Single-residue changes in a minibinder against a cyclophilin-like protein

The target was a cyclophilin-like domain-containing protein from Erysipelotrichaceae.

Target sequence: MLLCGCAGTQNEMAEKGKEMKKEMELCINGEQSMVRWEENETVSGLMDMLDEEGPIDISMHLYGGFEQVGDLGRDLISSDKRITTSPGDIVLYQGNQIVVFFGSNTWEYTRLGTITDGSQQKLEADDVTISLKKRD

Starting binder sequence: DDDEAYKKFLKILKNDEAQFLSQVEQYANLPGGKEKLLKILEDFVKLQEIRIKKVKSPKLRAKQKAALEKVRQRNLDKVNQ

Backbone model:
């Protein structure tokens, strides 16, 4: 008499292993943007934050006619460098502020990613909220 | 505590001011540059005011508002030179 239940257990482990690989999703006022995310320690820290806190919503504020800036609500490990941004760039400023560009600026930032579908045009408005979450 | 929160606010304010001063150097002598810098200064102040509004301690808010006003005024003077 075979009383083996081992096959079910191994299938469950294999299935759960596939759920470990997730990517971040950015929404601007509830509409998903296509983003190419950087592969760096800061992005990894942001993904860890989303694992701990779940999805986050960030109220954004216009600055200078070229960017939206919002508080992340905590500090992340960062490596700010002097860069010149382009429309669509997403950066971390001072370890605690998410900045998304619809214009250009030169300053000290840590790159997070770049919007690739032109949706940064939606940032040229008042009352912008962005949302960050890990993809389901 | 309020002292640590105030020091953190001053650090943020100092870093944001450094960015503004870089923009003064970029725009001060260009046509329309003064008007652009005044708008950027307005946005700078609005950002700090939003941060201050989230602070629950009235004492801390008053200290932060005083520090912001000093920074606002000296940078306004610089733009208007």

All structures and effects on binding were computed, not measured.

1. The first mutant carried I50L in helix 2 of the binder, where isoleucine rested against target H61. In the predictions, it behaved as a compromised binder, and the starting design remained the incumbent. Leucine still lay against H61, so the contacts did not explain the loss.

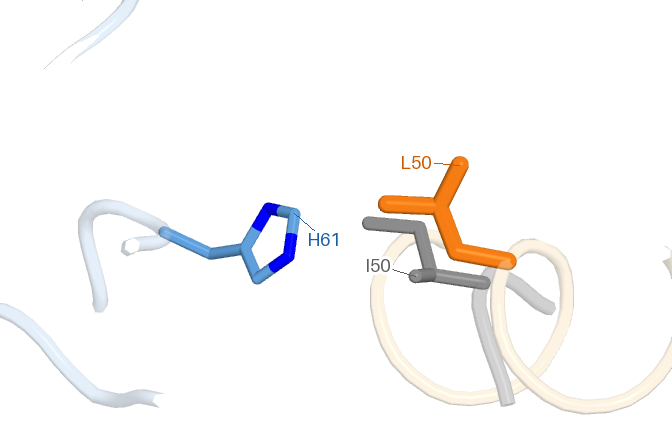
Binder change I50L beside target H61, with the old side chain in gray, the new one in orange and the target residue in blue. In every panel, a dashed line is a polar contact in that particular model; some don't hold up in repeat predictions, and the text doesn't count them.

2. Q19I, in helix 1, replaced a glutamine that hydrogen-bonded to target Y93 and leaned on target W107. With this change made, binding was expected to be far poorer. The mutant could not be placed reliably on the target, but a short, branched hydrocarbon would lack glutamine's reach and polar tip, which may have mattered.

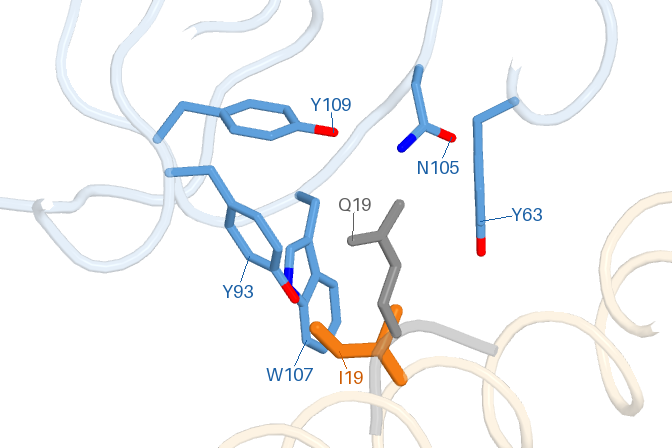
Q19I laid onto the incumbent's pose, among target Y63, Y93, N105, W107 and Y109.

3. L47R altered a helix 2 leucine that nestled against target H61, Y63 and V69. Introducing it was predicted to lower binding. Of those partners arginine kept only V69, suggesting that a long, charged side chain fitted this largely nonpolar patch less well than compact leucine.

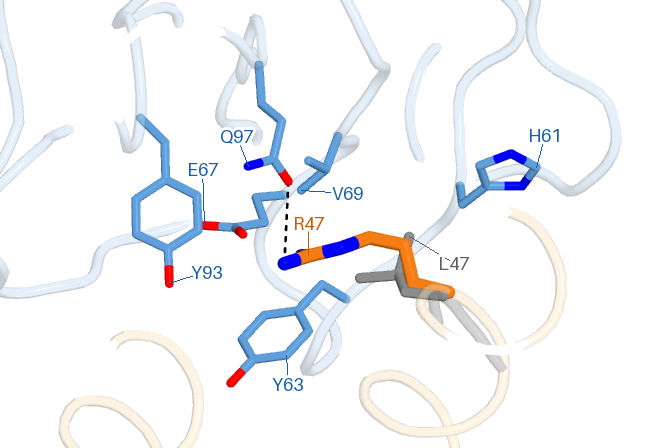
L47R and nearby target residues, including H61, Y63 and V69.

4. I50Q put a polar amide in place of the isoleucine lying against target H61. This mutant was modelled as a weaker binder than the incumbent. Glutamine preserved the contact, and binder R51 gained packing against target D71. Contact with the histidine was apparently not enough by itself.

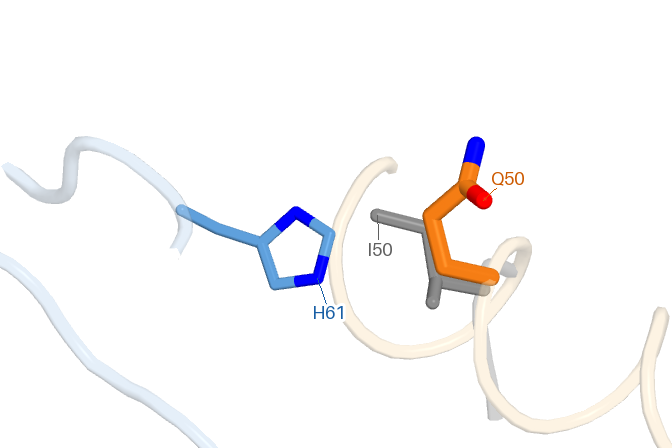
I50Q next to target H61.

5. Q19F placed an aromatic ring where glutamine had bonded to target Y93 and touched target W107. Once it was made, predicted binding was poorer. Phenylalanine lay against target Y63, F66, N105 and W107, and binder F44 settled onto Y63, but the hydrogen bond to Y93 was gone. The wider packing seemingly did not compensate for a lost polar interaction.

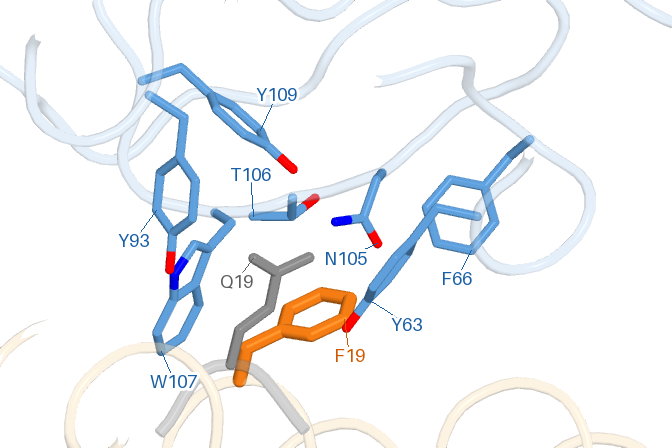
Q19F among target residues including Y63, F66, Y93, N105 and W107.

6. D43G removed a helix 2 side chain that rested on target Y63 and hydrogen-bonded to the backbone of target G64. Introducing it lowered computed binding sharply, and no trustworthy arrangement of the complex emerged. Glycine could supply neither side-chain interaction and tends to destabilize helices, so both effects may have contributed.

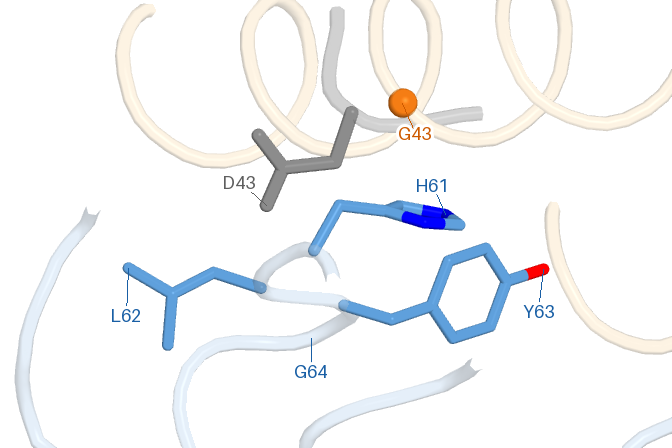
D43G with target H61, L62, Y63 and G64.

7. I50R exchanged the isoleucine against target H61 for a long, basic residue. The mutant behaved as an inferior binder in the calculations. Arginine both touched H61 and hydrogen-bonded to it, leaving no obvious cause in the contacts. Since leucine and glutamine had also fallen short, isoleucine's beta-branched shape may have suited the site.

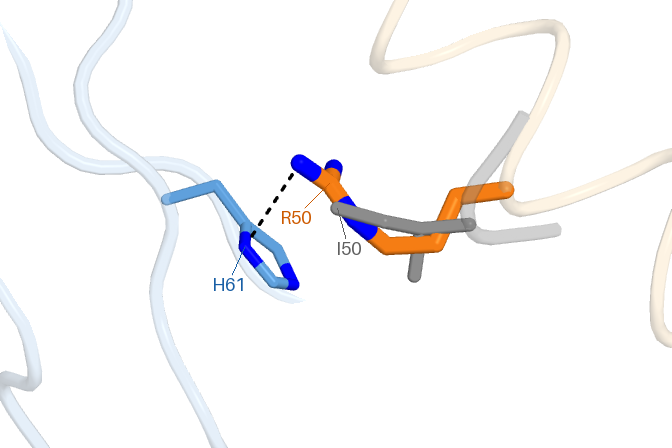
I50R alongside target H61.

8. D16I replaced a helix 1 aspartate that hydrogen-bonded to target Y93 and Q94 and lay against the tyrosine. With isoleucine there, binding was expected to be poorer. It only grazed target Y63 and Y93. Binder I40 and F44 gained contact with target F66 and Y63, respectively, while binder L47 left target V69. The missing hydrogen bonds were the likeliest cost.

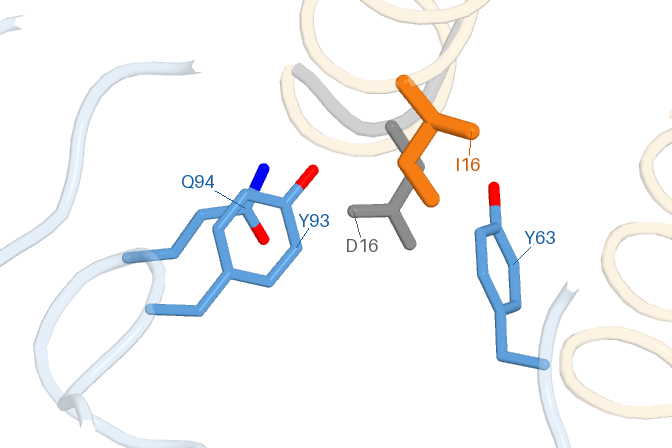
D16I with target Y63, Y93 and Q94.

9. D16H substituted a polar ring for the same aspartate, the partner of target Y93 and Q94. Introducing it was predicted to reduce binding. Histidine merely brushed target Y63, although binder S22 gained a hydrogen bond to target R82 and binder I40 reached target F66. Both replacements suggested that a small carboxylate was well placed to accept bonds from the tyrosine hydroxyl and glutamine amide.

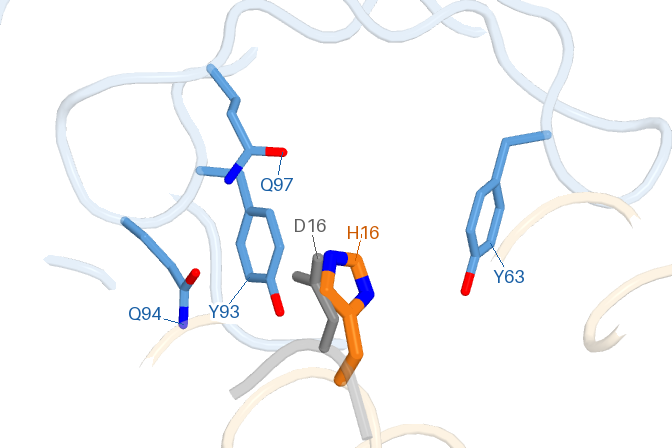
D16H with target Y63, Y93, Q94 and Q97.

10. Q19K put a positive charge where glutamine had bonded to target Y93 and leaned on target W107. The mutant behaved as an improved binder in the predictions and became the incumbent. Lysine ran alongside target Y63, Y93 and W107, formed a salt bridge with target E67 and hydrogen-bonded to target Y109, while binder L47 lost contact with target V69. Its flexible carbon chain probably suited the aromatic rings while delivering an amine to polar partners, something neither isoleucine nor phenylalanine could do.

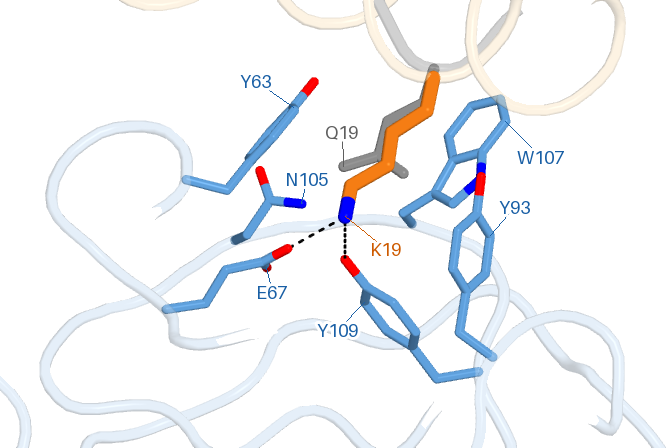
Q19K among target Y63, E67, Y93, N105, W107 and Y109.

11. I40A, made with K19 in place, shortened a helix 2 residue that covered target Y63 and G64. With this change, modelled binding was poorer. Alanine touched target Y63 and F66, and binder Q23 gained packing on both and on target N105. However, binder N15 and D16 lost hydrogen bonds to target Q94, as did binder K36 to the G64 backbone. Isoleucine's bulk may have held the binder in a position that supported those bonds.

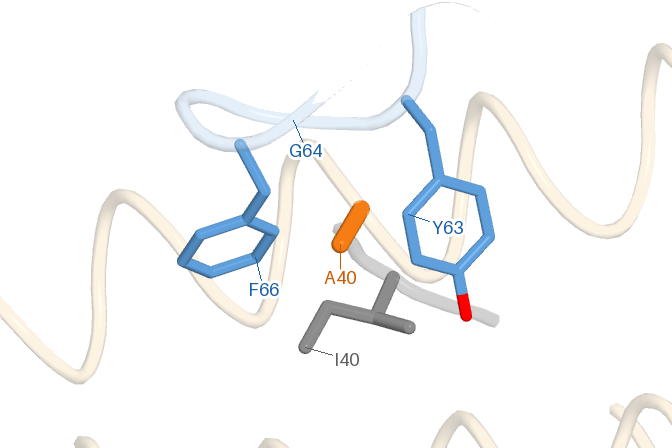
I40A beside target Y63, G64 and F66.

12. F44M replaced a helix 2 phenylalanine that only skimmed target Y63. Introducing it raised predicted binding, and it joined Q19K in the incumbent. Methionine was likewise barely in contact with Y63, but the backbone of binder I12 gained a hydrogen bond to target Q94, and binder L47 regained target V69. The benefit was probably indirect, with a more flexible side chain letting the helices settle differently.

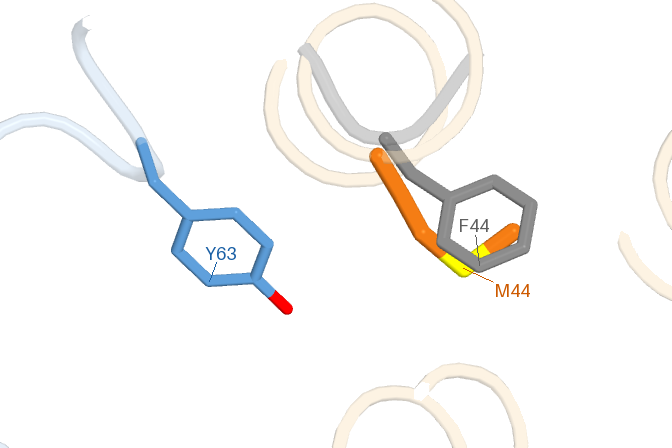
F44M near target Y63.

13. R51M removed the charge from a helix 2 residue that formed a salt bridge with target D71 and a hydrogen bond with target Q97. The mutant was predicted to bind about as well as the incumbent and was not carried forward. Methionine lay against both residues, while binder K54 took up a salt bridge with D71, plausibly offsetting the loss.

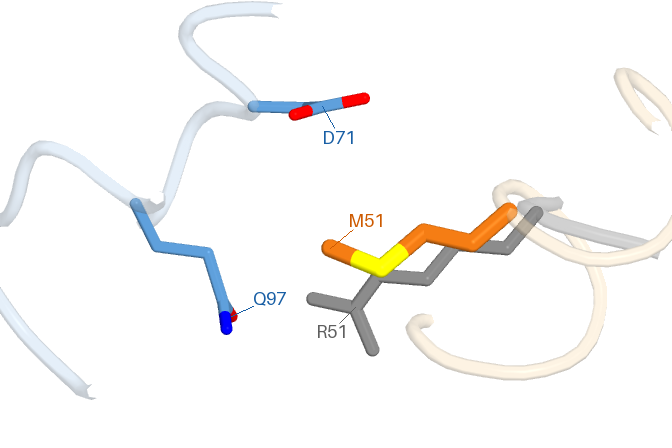
R51M with target D71 and Q97.

14. K19H replaced the lysine that lay among target Y63, Y93 and W107 and bonded to target E67 and Y109. With histidine there, binding was expected to be much poorer. The ring touched Y63 and W107 and hydrogen-bonded to target N105, but no longer engaged E67, Y93 or Y109. Binder I12 also lost its backbone bond to target Q94. Histidine was presumably too short, and too seldom charged, to stand in for lysine.

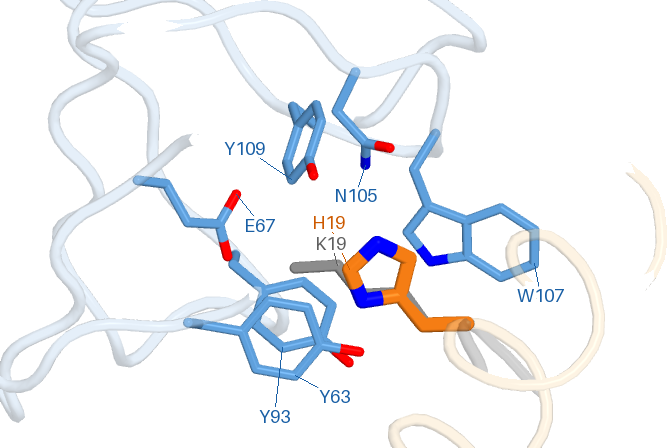
K19H among target Y63, E67, Y93, N105, W107 and Y109.

15. K19M offered a similarly flexible chain without the amine that had engaged target E67 and Y109. The mutant behaved as a severely compromised binder in the predictions. Methionine preserved the packing against target Y63, Y93 and W107, but both polar interactions disappeared, along with the bond from binder I12 to target Q94. This comparison pointed most directly to the charged tip as lysine's advantage.

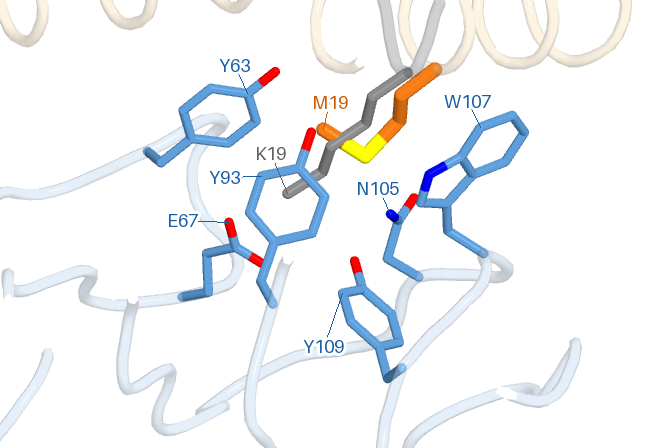
K19M surrounded by target Y63, E67, Y93, N105, W107 and Y109.

16. Q23L changed a helix 1 glutamine that, in the incumbent, hydrogen-bonded to target N105. Introducing it was predicted to raise binding, and the change was kept. Leucine gave up that bond and lay against target Y63 and F66. Covering these aromatic rings was probably worth more than a hydrogen bond for which water could compete.

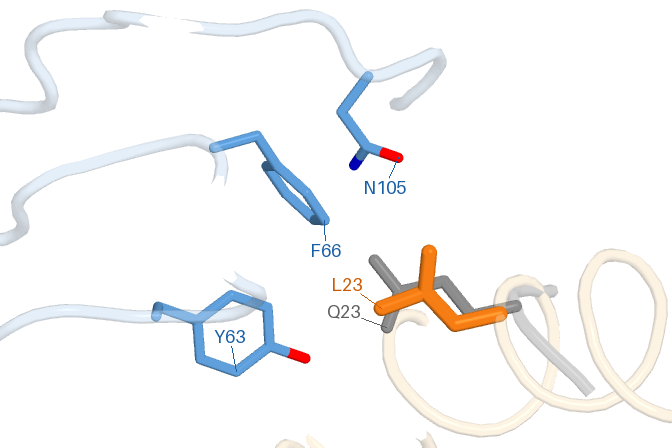
Q23L with target Y63, F66 and N105.

The best design combined Q19K, F44M and Q23L. It was predicted to bind far better than the starting design, and its interface was modelled with confidence.

Final binder sequence: DDDEAYKKFLKILKNDEAKFLSLVEQYANLPGGKEKLLKILEDMVKLQEIRIKKVKSPKLRAKQKAALEKVRQRNLDKVNQ

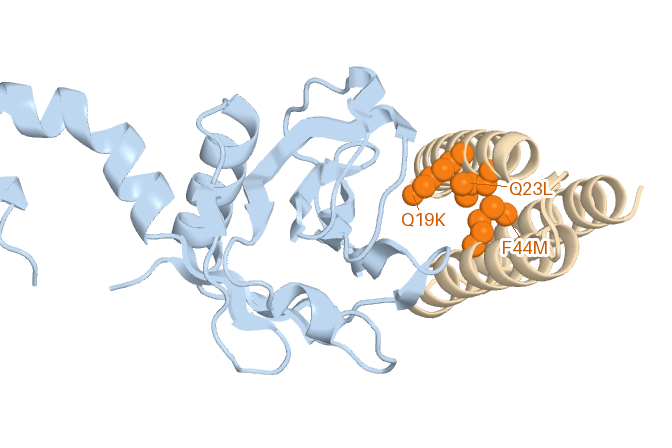
The whole final complex, with the target in pale blue, the binder in pale orange and the side chains from Q19K, Q23L and F44M as orange spheres.

On binder helix 1, the predictions favored lysine at position 19, with its carbon chain against target Y63, Y93 and W107 and its amine reaching target E67 and Y109. They also favored aspartate at 16 for hydrogen bonds to target Y93 and Q94, and leucine at 23 to cover target Y63 and F66.

On helix 2, they favored the bulk of I40 and the carboxylate of D43 beside target Y63 and G64, nonpolar L47 against target H61 and V69, and isoleucine at 50 against H61. Methionine was preferred to phenylalanine at 44 despite little direct contact, and position 51 tolerated methionine, perhaps because binder K54 could pair with target D71.

The changes predicted to be most harmful were removing the lysine at 19, placing isoleucine there, and putting glycine at 43. The predictions also argued against isoleucine or histidine at 16, alanine at 40, arginine at 47 and every replacement tried at 50, even where these brought new contacts.